# Side-chain requirements at the interface of a nanobody and a DUF3813 protein

The starting design was a 116-residue nanobody (VHH), set against the helices and adjoining loops of a DUF3813 domain-containing protein from Bacillaceae.

Target sequence: MPYHKDKQQAYQAAEQGYHHAIEVSKQLNASNSEYGVYYSHFMTENEKARQQIENALETASEHQHSQLKNYLNELEQLQNQFPKP

Starting design: QLQLVESGGGLVQAGGSMRLSCAASGTSDILWMGWHRQAPGKQRELVAKILAGVPQYDDSVKGRFTISRDNTKNTVYLQMNSLKVEDTAVYYCAATTYSPIGTVYWGQGTQVTVSS

Predicted starting complex, target first:
């Protein structure tokens, strides 16, 4: 973790966004008649997480940089699992 | 960590039916569950998977095989009807998790042999 408070806050926000996007995705069920609403919500939260991760990359250490890039890859893979409404 | 325990399998005559079961245990949340098969000398191939309540099938088994999942038991089933000799293979239960995404966990495999 960077020793600067703003850098630590950016990294924590990225981790929270990543985990939140995963939790939101667990509500997706394509057999649900409201699937399109849940899908749109997930896509919004996934994009917010991506932006938080990209913001954190601006100040990340080399160690944090690798983890943040892995989060981006995982969010993209997760997004691709679900059928579009 | 995710452990997959398969049951079912064995010998059946062509035109017959068989049901495979696979129970998942562990601490990981499961994204999808499914079945792959590997015939002698061939690559392991997807047979069926179920994701977000939606089944997907390989074209060679559509209309003959049915995948279902009991989320309360974390168990996936494969009902195989109208079996053909070409369905002969080792069938592997597979599952992946939400985090880390992309890690596939495998069962030990169960032999299905269809005799003419």
């Amino acid at each position: 973790m960077p020793y600067h408070k703003d850098k630590q806050q950016a990294y924590q926000a990225a981790e929270q966004g990543y985990h939140h996007a995963i939790e939101v995705s667990k509500q997706l069920n394509a057999s649900n008649s409201e699937y399109g609403v849940y899908y749109s919500h997930f896509m919004t939260e996934n994009e917010k997480a991506r932006q938080q991760i990209e913001n954190a990359l601006e100040t990340a250490s080399e160690h944090q940089h690798s983890q943040l890039k892995n989060y981006l890859n995982e969010l993209e893979q997760l997004q691709n699992q679900f059928p579009k409404p | 960590q995710l452990q997959l325990v398969e049951s079912g399998g064995g010998l059946v005559q062509a035109g017959g039916s068989m049901r495979l079961s696979c129970a998942a245990s562990g601490t990981s949340d499961i994204l999808w569950m499914g079945w792959h098969r590997q015939a002698p000398g061939k690559q392991r191939e997807l047979v069926a998977k179920i994701l977000a309540g939606v089944p997907q099938y390989d074209d060679s088994v559509k209309g003959r095989f049915t995948i279902s999942r009991d989320n309360t038991k974390n168990t996936v089933y494969l009902q195989m009807n109208s079996l053909k000799v070409e369905d002969t293979a080792v069938y592997y239960c597979a599952a992946t998790t939400y985090s880390p995404i992309g890690t596939v966990y495998w069962g030990q495999g169960t032999q299905v042999t269809v005799s003419s």

All structures and binding effects described here were predicted by computation rather than measured. Residues are numbered sequentially along each chain, not by an antibody scheme.

All three of the binder's complementarity-determining regions (CDRs) reached the target. In CDR1, Asp29 formed a salt bridge with target Lys26, and Leu31 rested against target Gln81 and Phe82. In CDR2, Leu51 met target Gln81, while Ala52 touched target Phe82 and shared a main-chain hydrogen bond with target Ala30. Binder Gly53 made a backbone hydrogen bond to target Ser31, and binder Val54 lay against target Ala30. In CDR3, Tyr98 sat among target Ile22, Ser25, Lys26 and Leu78, Ser99 hydrogen-bonded to target Tyr18, and Ile101 covered target Glu74, Gln77 and Leu78.

A script chose the swaps. Each candidate was built from, and compared with, the best design so far, called the parent.

## 1. Leu31→Phe

By the model's reckoning, the Leu31→Phe candidate was a weaker binder than the parent. Leu31 in CDR1 had lain against target Gln81 and Phe82, whereas the candidate could not be placed reliably. The larger, more rigid ring may have fitted that space poorly, and leucine was retained.

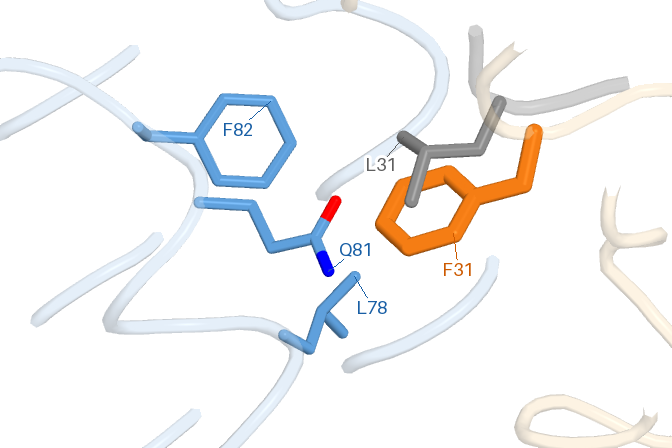
Leu31→Phe, with the old side chain in gray, the new one in orange and target Leu78, Gln81 and Phe82 in blue. The close-ups each come from a single predicted structure, whose polar contacts are dashed; only those that persist from model to model count as bonds in the text.

## 2. Ile101→Val

When Ile101→Val was assessed, its predicted binding was stronger than the parent's. Valine kept this CDR3 position against target Gln77 and Leu78 but gave up the contact with Glu74. One possible reading is that removing a carbon preserved the useful hydrophobic contact while leaving the target's carboxylate less crowded. This candidate became the parent.

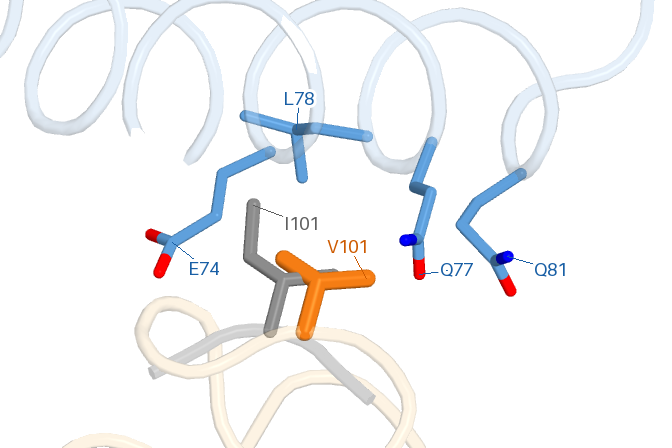
Ile101→Val beside target Glu74, Gln77, Leu78 and Gln81.

## 3. Ser99→Asp

Per the model, Ser99→Asp probably lowered affinity by a wide margin. In the parent, Ser99 hydrogen-bonded to both Tyr18 and Glu74 of the target. No dependable structure emerged for the candidate, but an aspartate here would plausibly have been repelled by Glu74. The swap was discarded.

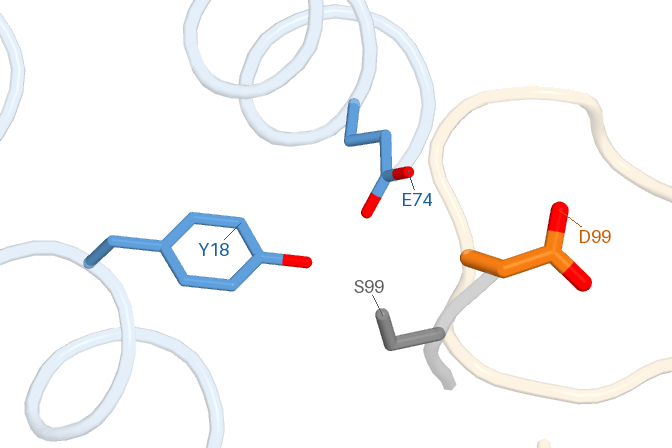
Ser99→Asp laid onto the parent's pose, with target Tyr18 and Glu74.

## 4. Asp29→Thr and Ser99→Ile

According to the prediction, Asp29→Thr with Ser99→Ile made the binder worse at holding the target. Binder Asp29 had sat near the like charge of target Glu23, but it had also formed the salt bridge with target Lys26. Threonine removed that charge, and isoleucine removed the hydroxyl that bonded to target Tyr18 and Glu74. Either loss could have mattered, and the new contacts were uncertain. Neither swap was kept.

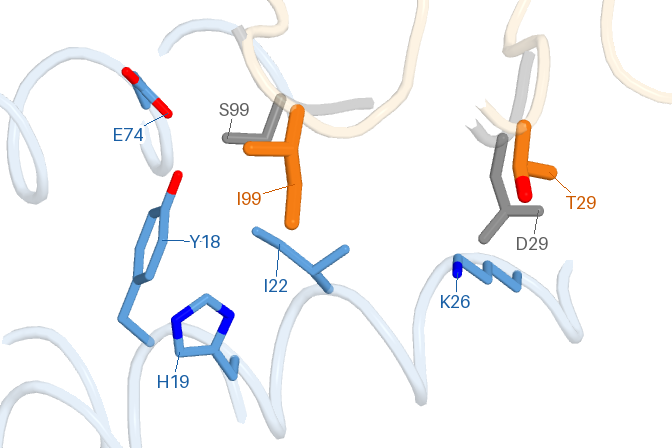
Asp29→Thr and Ser99→Ile with target Tyr18, His19, Ile22, Lys26 and Glu74.

## 5. Tyr98→Phe

The Tyr98→Phe candidate greatly underperformed the parent in predicted binding. Tyr98 had rested on target Ser25, Lys26 and Leu78, and without its hydroxyl the model found no convincing arrangement. The contacts did not explain so large an effect, since no hydrogen bond had been identified for that group. Tyrosine stayed.

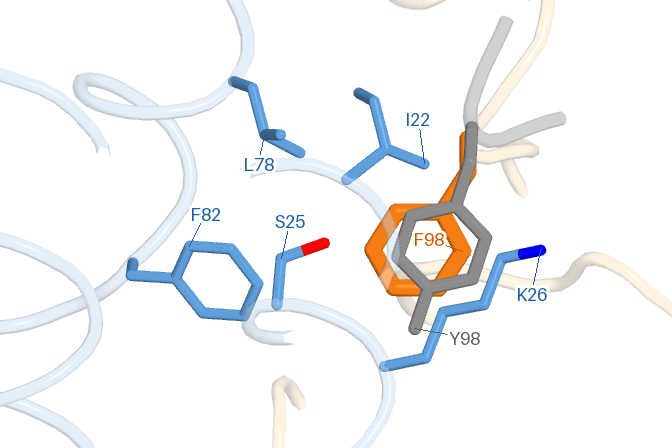
Tyr98→Phe among target Ile22, Ser25, Lys26, Leu78 and Phe82.

## 6. Ala52→Ile and Tyr98→Arg

With Ala52→Ile and Tyr98→Arg together, computed affinity was far lower than the parent's. Binder Ala52 had bonded to the main chain of target Ala30 and touched Phe82, while binder Tyr98 had spanned two target helices. Neither replacement could be positioned with confidence. Arginine may have been unwelcome beside target Lys26, although this candidate could not separate the effects of the two swaps. The parent was unchanged.

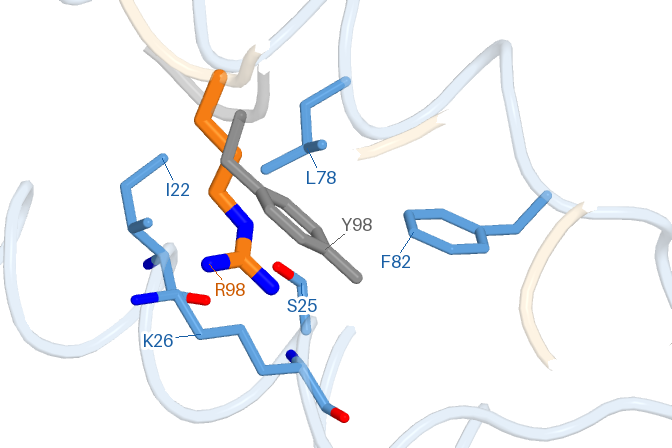
Tyr98→Arg laid onto the parent's pose, with target Ile22, Ser25, Lys26, Leu78 and Phe82.

## 7. Ser99→Arg

The model rated the Ser99→Arg candidate a much weaker binder than the parent. Its geometry was unresolved, even though a positive charge might have complemented target Glu74. Because aspartate had also fared badly, the position seemed to need serine's small hydroxyl near target Tyr18 and Glu74 more than a charge of either sign. Serine was retained.

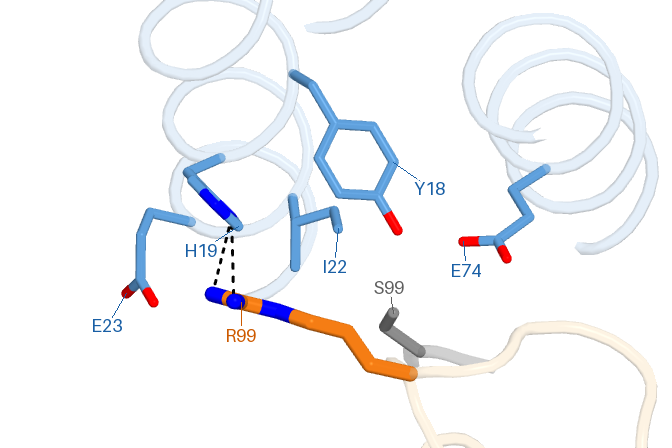
Ser99→Arg with target Tyr18, His19, Ile22, Glu23 and Glu74.

## 8. Tyr98→Phe and Ser99→Asn

Assessed together, Tyr98→Phe and Ser99→Asn gave far weaker predicted binding than the parent. The pair altered both the ring lying on target Ser25, Lys26 and Leu78 and the hydrogen-bonding side chain next to it, and no trustworthy complex resulted. Tyr98→Phe had been very costly alone, so little could be inferred about asparagine. Both swaps were dropped.

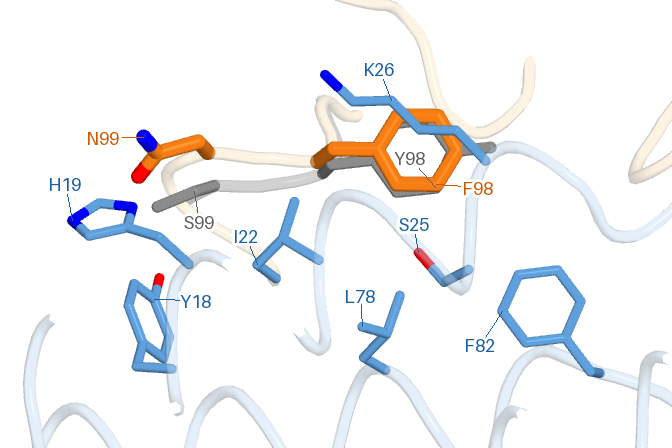
Tyr98→Phe and Ser99→Asn with target Tyr18, His19, Ile22, Ser25, Lys26, Leu78 and Phe82.

## 9. Leu51→Ile and Val54→Ile

Per the model, Leu51→Ile with Val54→Ile probably raised affinity. In CDR2, Ile51 kept the contact with target Gln81 and added Phe82 and Pro83, while Ile54 kept target Ala30 and added Tyr35 and Pro83. Elsewhere, binder Trp32 gained a hydrogen bond to target Gln81 and binder Ala52 reached target Leu28, although binder Gly53 lost its bond to target Ser31.

Broader hydrophobic contact with the target's aromatic and proline rings plausibly outweighed that loss. Neither swap could be credited alone, and both passed into the new parent.

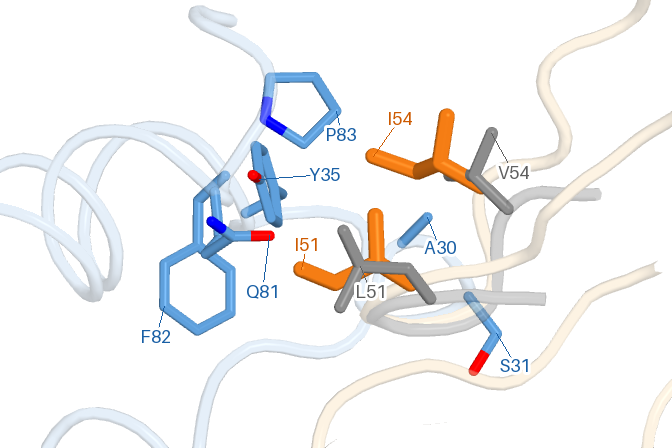
Leu51→Ile and Val54→Ile with target Ala30, Ser31, Tyr35, Gln81, Phe82 and Pro83.

## 10. Tyr98→Asn

According to the prediction, Tyr98→Asn left the binder much worse at holding the target. In the current parent, Tyr98 lay across target Ile22, Ser25, Lys26 and Leu78. Asparagine had no reliable placement, and its short amide was presumably unable to cover that surface. The swap was rejected.

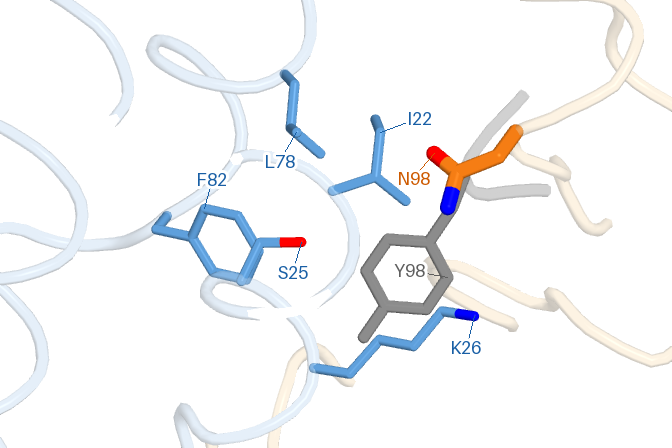
Tyr98→Asn laid onto the parent's pose, with target Ile22, Ser25, Lys26, Leu78 and Phe82.

## 11. Tyr98→Lys

In modelled binding, Tyr98→Lys fell far short of the parent. The new contacts could not be established, but a flexible, charged chain was probably a poor substitute for a flat ring against target Ile22 and Leu78. Repulsion from target Lys26 may have contributed, although neutral replacements had fared badly too. The parent stood.

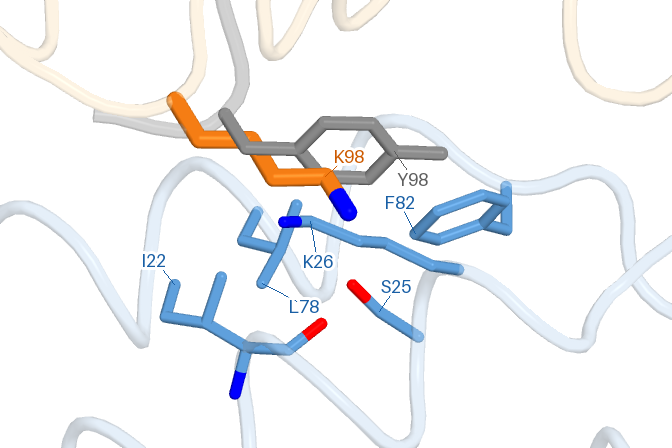
Tyr98→Lys overlaid on the parent's pose, with target Ile22, Ser25, Lys26, Leu78 and Phe82.

## 12. Tyr98→Gly

For Tyr98→Gly, computed affinity was far below the parent's. Glycine removed the whole side chain that had linked target Ile22, Ser25 and Lys26 on one helix with Leu78 on another, and it may also have loosened CDR3. The model settled on no clear binding mode, and tyrosine was again kept.

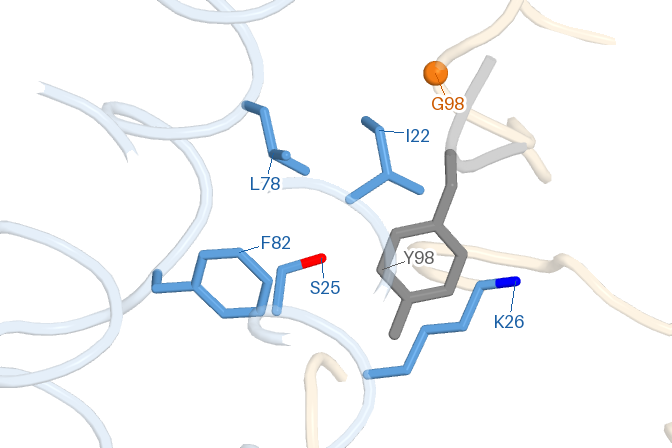
Tyr98→Gly laid onto the parent's pose, with target Ile22, Ser25, Lys26, Leu78 and Phe82.

## 13. Leu31→Glu

By the model's estimate, the Leu31→Glu candidate bound much more weakly than the parent. Leu31 had been in contact with target Leu78, Gln81 and Phe82, a largely nonpolar patch. Glutamate's position was uncertain, but burying a carboxylate there would probably have been costly. Taken with the phenylalanine result, this suggested that both shape and hydrophobicity mattered, and leucine remained.

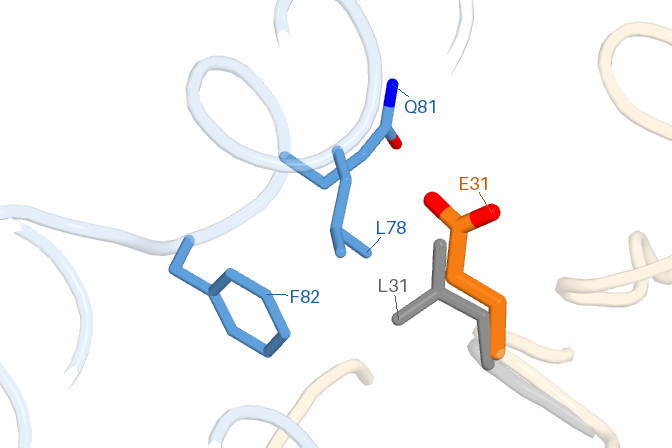
Leu31→Glu laid onto the parent's pose, with target Leu78, Gln81 and Phe82.

## 14. Asp29→Tyr

When Asp29→Tyr was assessed, its predicted binding was far weaker than the parent's. Tyrosine could not reproduce the salt bridge to target Lys26, and no well-defined alternative appeared. The lost charge, the added bulk or both may have been responsible. Aspartate was retained.

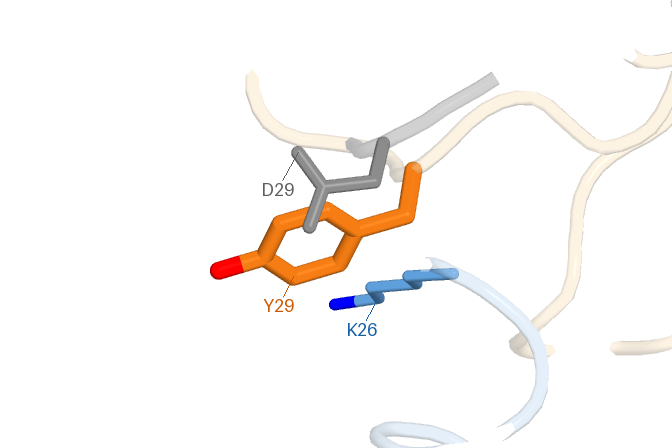
Asp29→Tyr beside target Lys26.

## 15. Gly102→Ser

Per the model, Gly102→Ser probably boosted affinity greatly. Gly102 in CDR3 had only grazed target Gln77, whereas serine made both backbone and side-chain hydrogen bonds to target Glu74. Its neighbor Val101 also gained a backbone hydrogen bond to Glu74 and a contact with target Gln81. Meanwhile, binder Leu31 drew away from target Leu78, and binder Ala52 from target Phe82.

The new bonds around Glu74 appeared to anchor CDR3 well enough to outweigh those losses. This candidate became the parent.

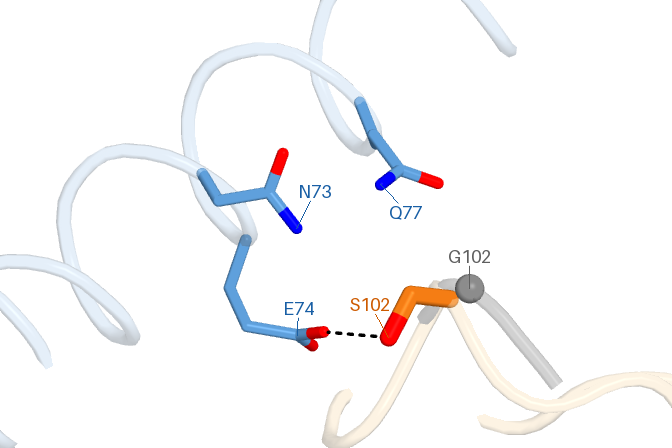
Gly102→Ser with target Asn73, Glu74 and Gln77.

## 16. Ala52→Ile

According to the prediction, Ala52→Ile made the binder better at holding the target. In this parent, Ala52 touched only target Tyr35. Isoleucine kept that contact, lay against target Ala30 and Phe82, and restored the main-chain hydrogen bond with Ala30. In exchange, binder Ile51 lost target Phe82 and Pro83, and binder Ile54 lost target Tyr35.

The larger side chain seemed to fill this hydrophobic region better, and it was kept. The result also pointed to Tyr98→Arg as the likelier cause of the loss in candidate 6, although the parent had changed since then.

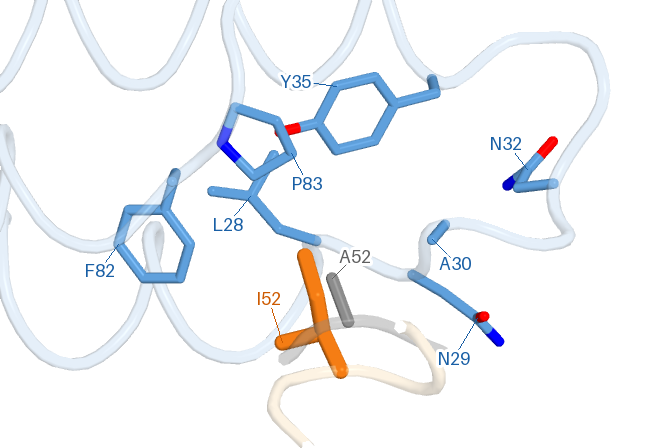
Ala52→Ile with target Leu28, Asn29, Ala30, Asn32, Tyr35, Phe82 and Pro83.

## The final design and the target's preferences

Candidate 16 was the best design overall, carrying Leu51→Ile, Ala52→Ile, Val54→Ile, Ile101→Val and Gly102→Ser. Its interface was modelled with confidence, and it was predicted to bind far better than the starting design.

Final design: QLQLVESGGGLVQAGGSMRLSCAASGTSDILWMGWHRQAPGKQRELVAKIIIGIPQYDDSVKGRFTISRDNTKNTVYLQMNSLKVEDTAVYYCAATTYSPVSTVYWGQGTQVTVSS

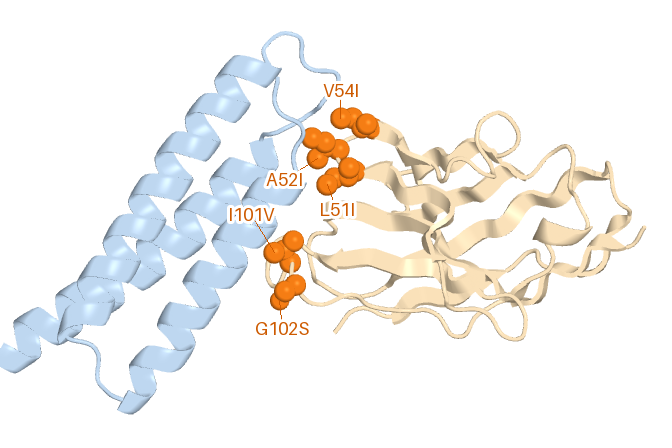
The final complex, with the target in pale blue, the binder in pale orange and the side chains that differ from the start as orange spheres.

In the binder's CDR3, the predictions favored tyrosine at position 98, against target Ser25 and Lys26, where every replacement tried was very costly. They also favored small hydroxyl-bearing side chains, with Ser99 bonded to target Tyr18 and Ser102 to target Glu74, and a compact valine at position 101 against target Gln77 and Leu78.

In CDR2, they favored branched hydrophobic residues facing target Ala30, Tyr35 and the stretch from Gln81 to Pro83. Isoleucine served at position 52 and, tested only as a pair, at positions 51 and 54. In CDR1, they favored keeping the acidic Asp29 opposite target Lys26 and the aliphatic Leu31 against target Gln81 and Phe82. Binder Trp32 also bonded to Gln81 but was never varied.

The predictions argued against replacing Tyr98, even with phenylalanine, and against charged side chains at position 99. They likewise disfavored phenylalanine or glutamate at position 31, and trading the salt bridge at position 29 for a bulky neutral ring.